Antibody Fv substitutions against a bleomycin resistance protein

The target is a bleomycin resistance protein from Alphaproteobacteria, and the sequence used here may be a single domain of it. Proteins of this family typically protect cells by binding the drug and keeping it from its DNA target.

Target sequence: MPDDVEPEAVAARLTAAHPQLFTTDMTRSCTFFTQQLGFSIGFLHGDPPFYGQVTRDGICLNLRHVDAMPFTGNIRETDHLLSAYVVVSDVEALYAECRARGAGLHQPLTTQPWDTRDFVVRDPDGNLILFASG

The binder is an antibody Fv, with a heavy chain (HC) and a light chain (LC).

Starting design: VH: EVQLVESGGDLVKPGGSLKLSCAASGFTFSIFMMSWVRQTPDKRLEWVATIISNGGKTYYPDSVKGRFTISRDNAKNTLYLQMSSLKSEDSAMYYCARAAGTTVPALGYWGQGTLVTVSA VL: DIVMTQSPSSLTVTAGEKVTMSCTSSQSLTPSEYTVANLTWYQQKPGQPPKVLIYWTSTRYSGVPDRFTGSGSGTDFTLTISSVQAEDLAVYYCQNPNSGSRTFGGGTKLELK

Backbone model:
Amino acid sequence: MPDDVEPEAVAARLTAAHPQLFTTDMTRSCTFFTQQLGFSIGFLHGDPPFYGQVTRDGICLNLRHVDAMPFTGNIRETDHLLSAYVVVSDVEALYAECRARGAGLHQPLTTQPWDTRDFVVRDPDGNLILFASG
Amino acid sequence: EVQLVESGGDLVKPGGSLKLSCAASGFTFSIFMMSWVRQTPDKRLEWVATIISNGGKTYYPDSVKGRFTISRDNAKNTLYLQMSSLKSEDSAMYYCARAAGTTVPALGYWGQGTLVTVSA
Amino acid sequence: DIVMTQSPSSLTVTAGEKVTMSCTSSQSLTPSEYTVANLTWYQQKPGQPPKVLIYWTSTRYSGVPDRFTGSGSGTDFTLTISSVQAEDLAVYYCQNPNSGSRTFGGGTKLELK
Repeated sequence: MPDDVEPEAVAARLTAAHPQLFTTDMTRSCTFFTQQLGFSIGFLHGDPPFYGQVTRDGICLNLRHVDAMPFTGNIRETDHLLSAYVVVSDVEALYAECRARGAGLHQPLTTQPWDTRDFVVRDPDGNLILFASG
Repeated sequence: EVQLVESGGDLVKPGGSLKLSCAASGFTFSIFMMSWVRQTPDKRLEWVATIISNGGKTYYPDSVKGRFTISRDNAKNTLYLQMSSLKSEDSAMYYCARAAGTTVPALGYWGQGTLVTVSA
Repeated sequence: DIVMTQSPSSLTVTAGEKVTMSCTSSQSLTPSEYTVANLTWYQQKPGQPPKVLIYWTSTRYSGVPDRFTGSGSGTDFTLTISSVQAEDLAVYYCQNPNSGSRTFGGGTKLELK
């Protein structure tokens, strides 16, 4: 049983961060994260939904509907700009799972000069999400 | 457009010191890993130094470790290479290079180079 | 340290010919079945700095023509030019940017008859 009440609060602590990803199509984005990346829907807000969250293993990514992406050109693709960096307990196993699910890869699994292994998927809205070993 | 402009190459005597600079423009300098690569007169390419985006870690081959120091000033969009205890084998064209992406270490952009000659 | 060895050191071919050059590493660059080597190819034309052609073994950099193809795994990597053009006269270098040595190969010089 968890304790009912904290005895005192000494200082504020940061407890979570949820990156916010933009999408022009909430249904398409949710389908990608659930089908290709094995996330579950955490919540959807609005009718039709304009804000929501996908979650997996305690990791949360927020989805925000926009009428048009706020980026011009293909700068995210050409400079490899990430929307999120996700640390993974077994990045090779996740990579194999994502490939089996048909996820679009921006970067294949490779070893970085700083000794992490990572890969990058591209979602349907051009968001780049990196998954890395811890 | 991405531009990298090296300066500071000169003729120096063995044992001397020299500081190279690379002025960067056309991209957000502070988020990319930067490197120095040299090309010796026989056209061989040799990696010299790499620095991560925030300057917190640097990497060198054994041939220059302890003699060369890479640094960056992200407020001035400038990369540096401090060279000391120079040897004749350090004579080369020195290139400033930017990683192709924030997590893509391939050297996607190169400057025109600055020439360093070490001779008595 | 990982040594990168390129062969041949030079090639002379006729425009339109297919050209293949190799790059061999002293240790495997693919430690697991799923890993793609961060093996990179550069082109250096006379009087110019090098420029990237291929990274992640086979991914063409933006603006690189389809005639350039990279392949390989383990210790053996290949750059192929399917139909050489005059503008392809250059020295081609491979590199493993991941190692502490980040070594380049010695280069393959491509010349036209």

Residues are numbered sequentially along each chain, not by an antibody scheme. Every structure and outcome described here is a model's prediction; nothing was measured.

The site on the target combines helix residues (Thr78, Asp79, Glu92, Tyr95, Ala96), strand residues (Thr110, Thr111, Gln112, Arg117, Leu130) and loops running through His80 to Leu82, His106 to Leu109, and Pro113 to Trp114. It is a mixed surface, with acidic spots at Asp79 and Glu92, a basic one at Arg117, and proline and aromatic patches between them. In the starting model, HC Arg98 formed a salt bridge with target Asp79, HC Phe32 packed against the same residue, and LC Val36 and Trp56 covered target Pro108.

Each candidate below was compared with the baseline, meaning the best design up to that point.

1. HC T103F, in CDR-H3, was predicted to be neutral, so the baseline stayed as it was. Thr103 packed on target Trp114 and Leu130, and its backbone hydrogen-bonded to Gln112. Phe103 kept that backbone bond and reached His80, Leu82, His106, Gln107 and Val120, but the Trp114 contact went, as did packing of LC Tyr34 on Glu92. The losses may have offset the larger ring's new contacts.

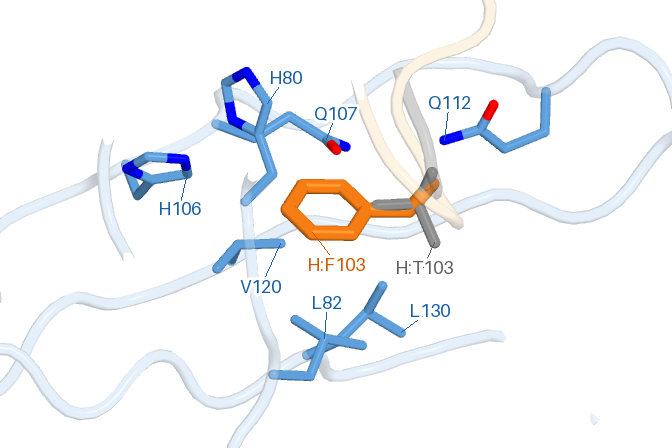
HC T103F, with the old side chain in gray, the new one in orange and target residues including His80, Leu82, Gln112 and Leu130 in blue. The close-ups each come from a single predicted structure, whose polar contacts are dashed; only those that persist from model to model count as bonds in the text.

2. HC A100K, also in CDR-H3, came out level with the baseline in the prediction and was not carried forward. Ala100 only grazed target Thr78, Asp79 and His80, whereas the Lys100 side chain hydrogen-bonded to the backbone of Thr78. Nearby, HC Thr103 gained contacts with Leu82 and Gln107 but left Trp114, and LC Tyr55 no longer packed on His80. Gains and losses plausibly balanced.

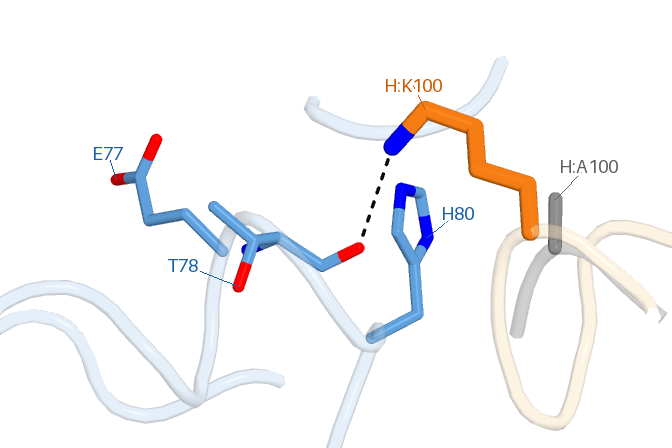
HC A100K beside target residues Glu77, Thr78 and His80.

3. LC P97L, in CDR-L3, was predicted to be strongly beneficial and became the new baseline. Pro97 had only a slight contact with target Pro113, and Leu97 touched Thr111, Gln112 and Pro113 just as lightly. More changed around it: HC Pro105 now packed on Trp114, while LC Asn38 and the backbone of LC Ser99 each hydrogen-bonded to Gln112. HC Thr103 lost its Trp114 contact. The benefit may therefore have come through neighboring residues rather than through leucine's own contacts.

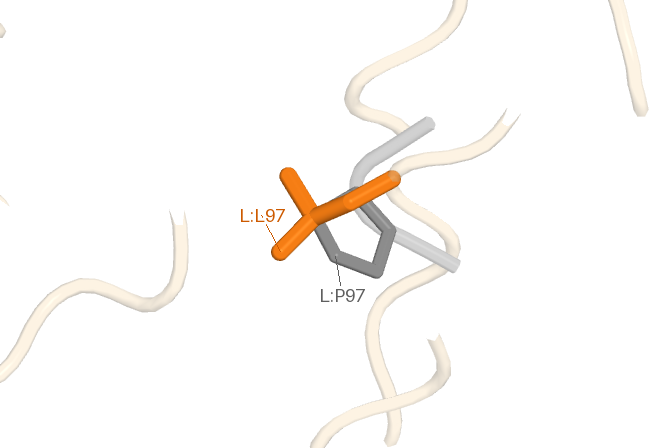
LC P97L, with no target residue close enough to be drawn.

4. HC F32E/LC V36Y was predicted to be strongly deleterious, and the baseline was kept. HC Phe32, in CDR-H1, had packed on target Asp79; LC Val36, in CDR-L1, had packed on Pro108 and made backbone hydrogen bonds to Leu109 and Thr110. The model could not place either new residue reliably. A glutamate facing Asp79 would bring two negative charges together, which may have contributed, but the pair does not show which substitution did the damage.

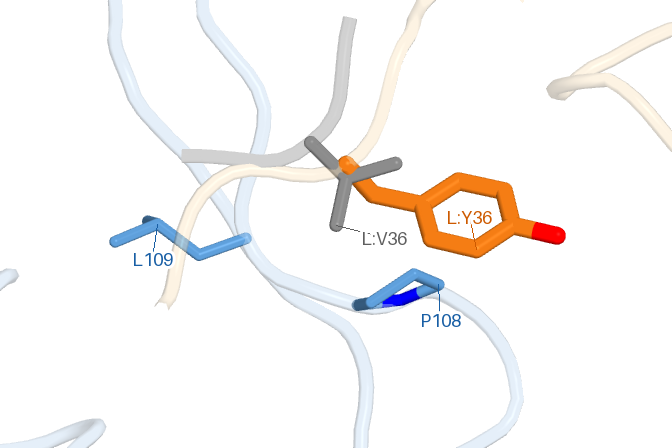
LC V36Y beside target residues Pro108 and Leu109.

5. HC A100Y/LC S99Y fell far behind in the prediction and was dropped. HC Tyr100 gained packing on target His80. LC Ser99, in CDR-L3, had bonded through its backbone to Gln112 and also hydrogen-bonded to Asp115; Tyr99 packed on Thr111 instead, and both bonds disappeared. LC Tyr55 also lost its hydrogen bond to His80. The bulk of tyrosine at LC 99 may have been the problem, though the two substitutions were not separated.

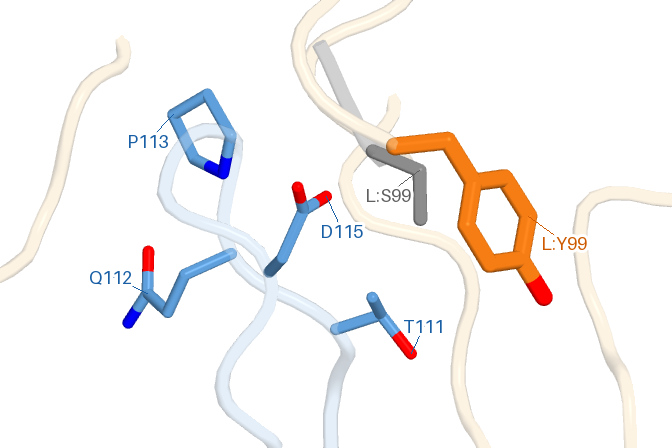
LC S99Y beside target residues Thr111, Gln112, Pro113 and Asp115.

6. HC V104H, in CDR-H3, was predicted to be neutral, leaving the baseline in place. Val104 packed on target His80, and so did His104. This spot apparently accepts either a small hydrophobic side chain or a polar aromatic one, provided the contact with His80 is kept.

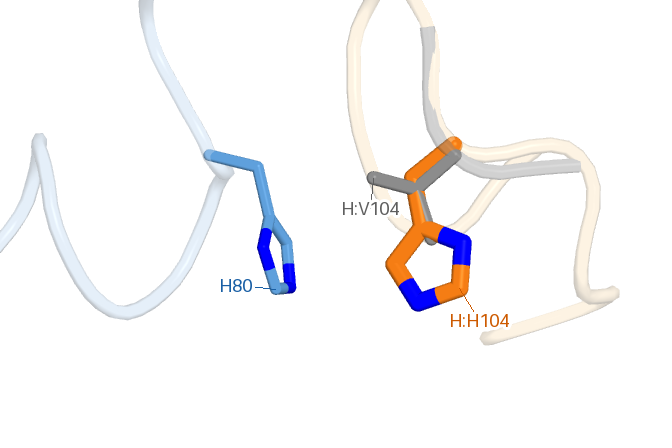
HC V104H beside target residue His80.

7. LC E33K/G100N was predicted to be beneficial and became the new baseline. Glu33, in CDR-L1, sat lightly against target Glu92, and Lys33 occupied much the same place. Swapping a negative charge for a positive one beside an acidic residue is a plausible source of the gain. In CDR-L3, Asn100 lost the backbone bond that Gly100 had made with Pro113, and LC Ser99 lost its own with Gln112. The shares of the two substitutions remain unknown.

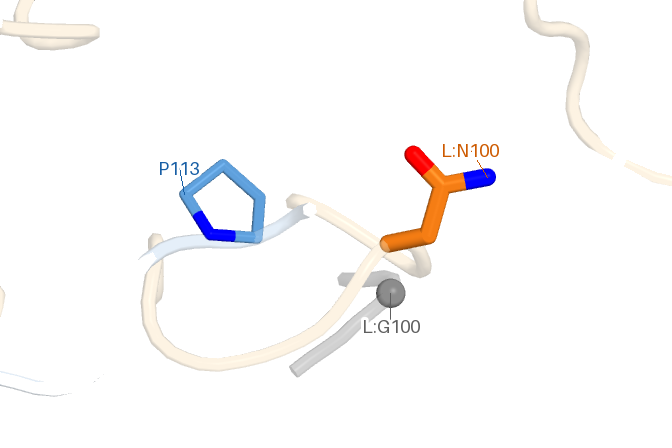
LC G100N beside target residue Pro113.

8. HC T28I/LC N98P gave a much weaker modelled interaction, so the baseline stood. HC residue 28 had no steady contact with the target before or after. In CDR-L3, Asn98 had lightly touched Thr110 through Pro113, while Pro98 packed on Thr111. HC Pro105 came off Trp114, and LC Asn38 lost its hydrogen bond to Gln112. The rigidity of proline may have disturbed the loop, although the pairing leaves that unproven.

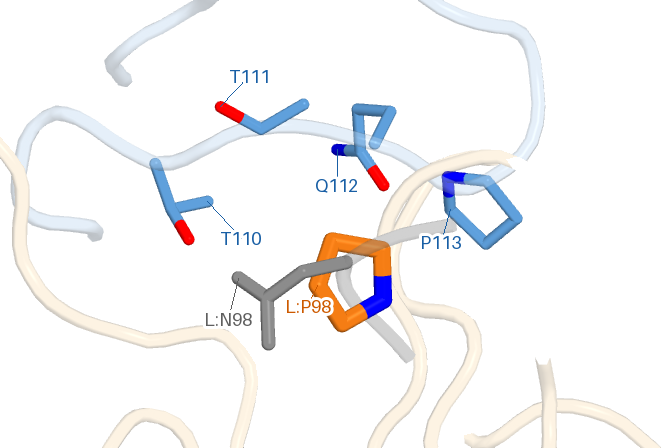
LC N98P beside target residues Thr110, Thr111, Gln112 and Pro113.

9. HC F32I/LC K33F was predicted to be strongly deleterious and was not kept. HC Phe32 had packed on target Asp79, and LC Lys33 had rested near Glu92. Neither replacement could be positioned with confidence. This candidate gave up both a large aromatic ring and a positive charge next to an acidic residue, and either loss could have mattered.

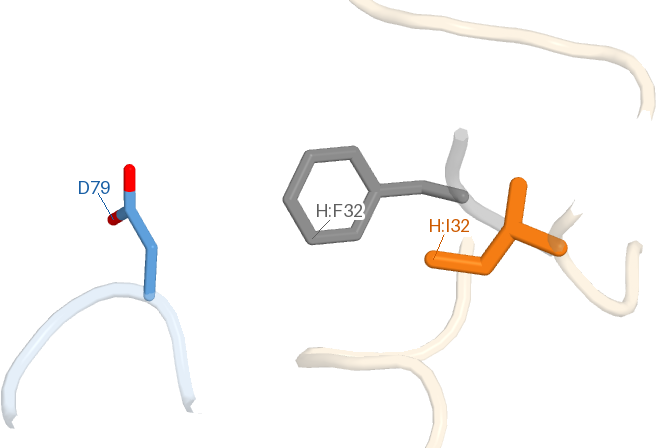
HC F32I beside target residue Asp79.

10. HC T102V/LC N98R came out behind in the prediction, and the baseline was unchanged. HC Val102, in CDR-H3, gained a backbone hydrogen bond with target Asp79, LC Arg98 packed on Thr111, and LC Thr35 packed on Thr110. These contacts look like improvements, so they do not explain the decline.

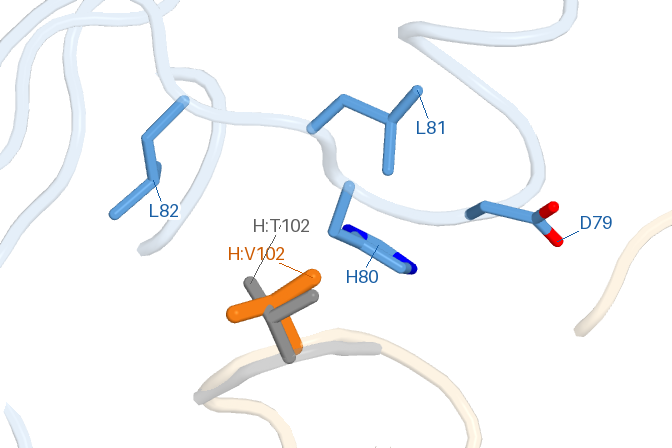
HC T102V beside target residues Asp79, His80, Leu81 and Leu82.

11. HC T102G/LC N98T was predicted to be neutral, and the baseline remained. HC Thr102 had lightly touched target residues Asp79 through Leu82, and Gly102 had no steady contact. LC Thr98 still brushed Thr111, Gln112 and Pro113. Elsewhere, LC Asn38 packed on Thr110 and LC Asn100 formed a backbone bond with Pro113. Threonine is small and polar like asparagine, which may be why it was tolerated at LC 98.

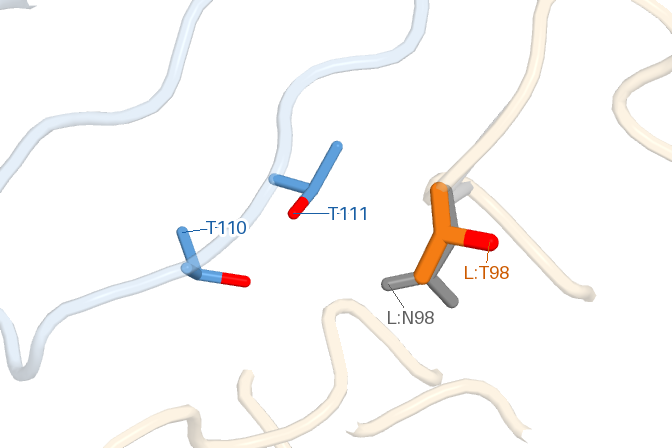
LC N98T beside target residues Thr110 and Thr111.

12. LC V36L/S99K was predicted to be strongly deleterious and was set aside. Leu36 reproduced every contact of Val36: packing on target Pro108 and backbone bonds to Leu109 and Thr110. Ser99 had only grazed Pro113, and Lys99 lightly touched Thr111 and Gln112. The contacts give no clear reason for so large a drop.

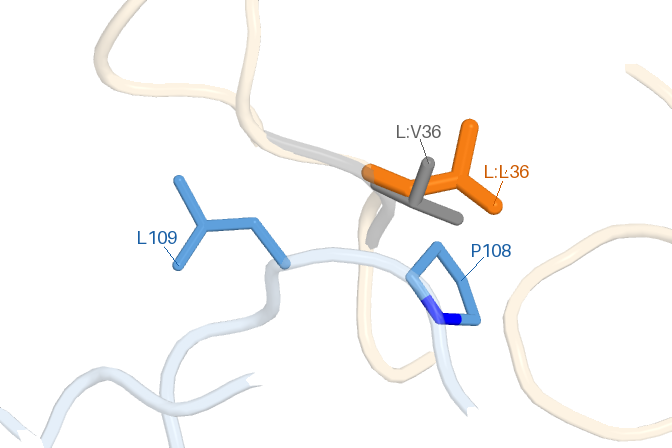
LC V36L beside target residues Pro108 and Leu109.

13. HC T103P/LC N100G fell far behind in the prediction, so the baseline was retained. HC Thr103 had packed on target Leu130 and bonded through its backbone to Gln112; LC Asn100 had lightly touched Pro113. Neither new residue was placed reliably. Proline's rigid ring may suit HC 103 poorly, but the light-chain change cannot be ruled out.

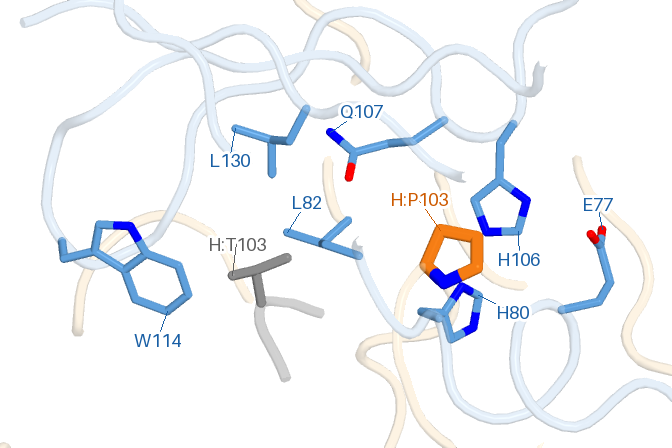
HC T103P laid onto the earlier design's pose, beside target residues including His80, Leu82, Trp114 and Leu130.

14. LC L97I/S99W was predicted to be strongly deleterious and was rejected. Ile97 packed on target Pro113 and Trp99 on Asp115, yet LC Asn38 lost its hydrogen bonds to Gln112 and to the backbone of Thr111. HC Pro105 also left Trp114. The large tryptophan may have pushed neighboring contacts aside, though isoleucine could share the blame.

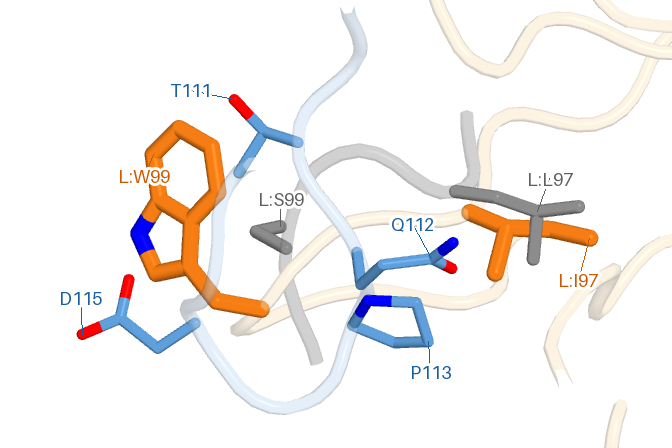
LC L97I/S99W beside target residues Thr111, Gln112, Pro113 and Asp115.

15. LC L97G, tested alone, was predicted to be deleterious, and the baseline held. Gly97 grazed the same target residues as Leu97: Thr111, Gln112 and Pro113. Around it, HC Pro105 left Trp114, LC Tyr34 came off Glu92, and LC Val36 lost its backbone bond to Thr110. Removing the hydrophobic side chain probably weakened support for these neighbors.

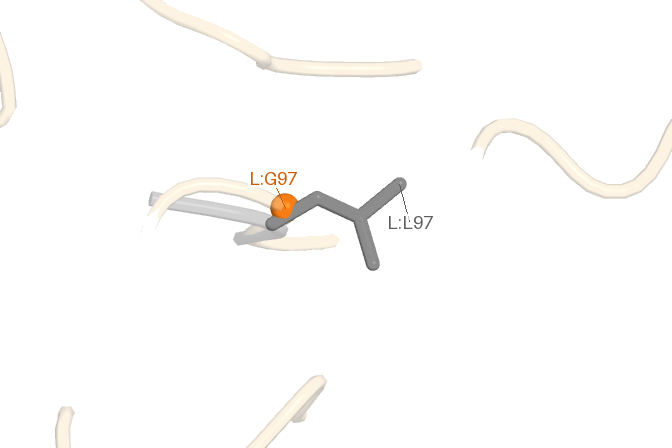
LC L97G, with no target residue close enough to be drawn.

16. HC I31L/LC Y34N was predicted to be neutral and was not carried forward. HC Ile31, in CDR-H1, had only brushed target Leu81, and Leu31 made no steady contact. LC Tyr34, in CDR-L1, had packed on Glu92, Tyr95 and Ala96; the smaller Asn34 kept only Tyr95. Packing of LC Asn38 on Thr110 may have made up part of the loss.

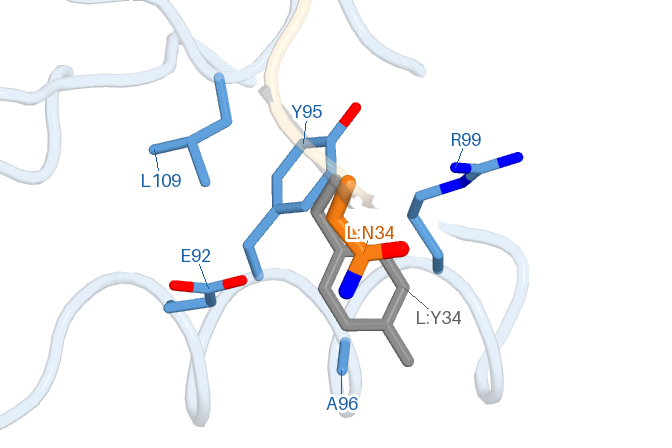
LC Y34N beside target residues including Glu92, Tyr95 and Ala96.

17. HC T102D/LC T35D was predicted to be beneficial and became the new baseline. In CDR-L1, Thr35 had lightly touched target Leu109, Thr110, Thr111 and Arg117; Asp35 packed on Leu109 and formed a salt bridge with Arg117. That pairing of opposite charges is the likeliest source of the gain. HC Asp102 only grazed Trp114, and LC Tyr55 lost its hydrogen bond to His80. The two substitutions were not tested apart.

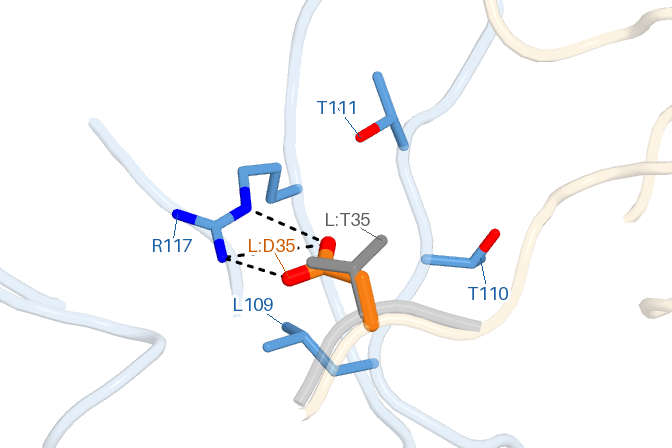
LC T35D beside target residues Leu109, Thr110, Thr111 and Arg117.

That last candidate was the best overall, and it was predicted to be far better than the starting design. It carries LC P97L, E33K, G100N and T35D, plus HC T102D.

Final design: VH: EVQLVESGGDLVKPGGSLKLSCAASGFTFSIFMMSWVRQTPDKRLEWVATIISNGGKTYYPDSVKGRFTISRDNAKNTLYLQMSSLKSEDSAMYYCARAAGDTVPALGYWGQGTLVTVSA VL: DIVMTQSPSSLTVTAGEKVTMSCTSSQSLTPSKYDVANLTWYQQKPGQPPKVLIYWTSTRYSGVPDRFTGSGSGTDFTLTISSVQAEDLAVYYCQNLNSNSRTFGGGTKLELK

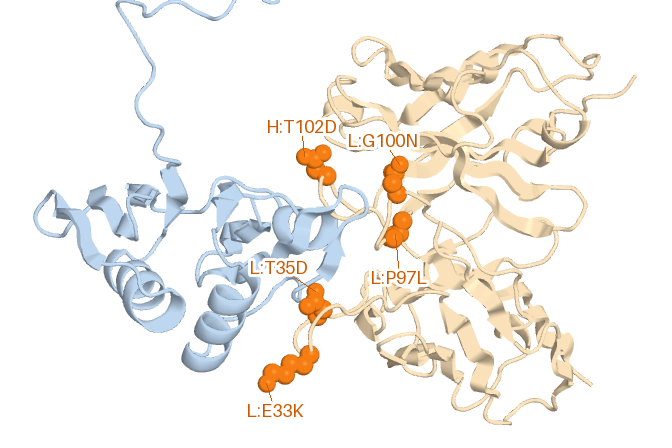
The whole final complex, with the target in pale blue, the binder in pale orange and the side chains that differ from the start as orange spheres.

What this target wants from a binder, as far as the predictions go, is charge matched to each patch and small, well-fitted loops between them. They favor an acidic residue at LC 35, facing Arg117, and a basic one at LC 33, near Glu92, though both arrived in pairs. HC Arg98 kept its salt bridge with Asp79 in the final model but was never varied. At HC 32 they favor keeping phenylalanine against Asp79, since glutamate and isoleucine both appeared in candidates that fell far behind.

The clearest light-chain lesson is leucine at LC 97: it beat both proline and glycine in single substitutions. At LC 99, small serine looks safest, because tyrosine, lysine and tryptophan all appeared in strongly deleterious pairs. LC Val36 is also best left alone, with the same doubt. LC 98 accepted threonine, while proline and arginine came with losses. LC Asn38, never varied, offers polar contacts to Thr110, Thr111 and Gln112.

Other positions look more forgiving. HC 104 took valine or histidine against His80, and HC 103 took phenylalanine, though proline there is best avoided. Above all, an added contact was no guarantee of a better prediction: several candidates gained packing and still fell behind.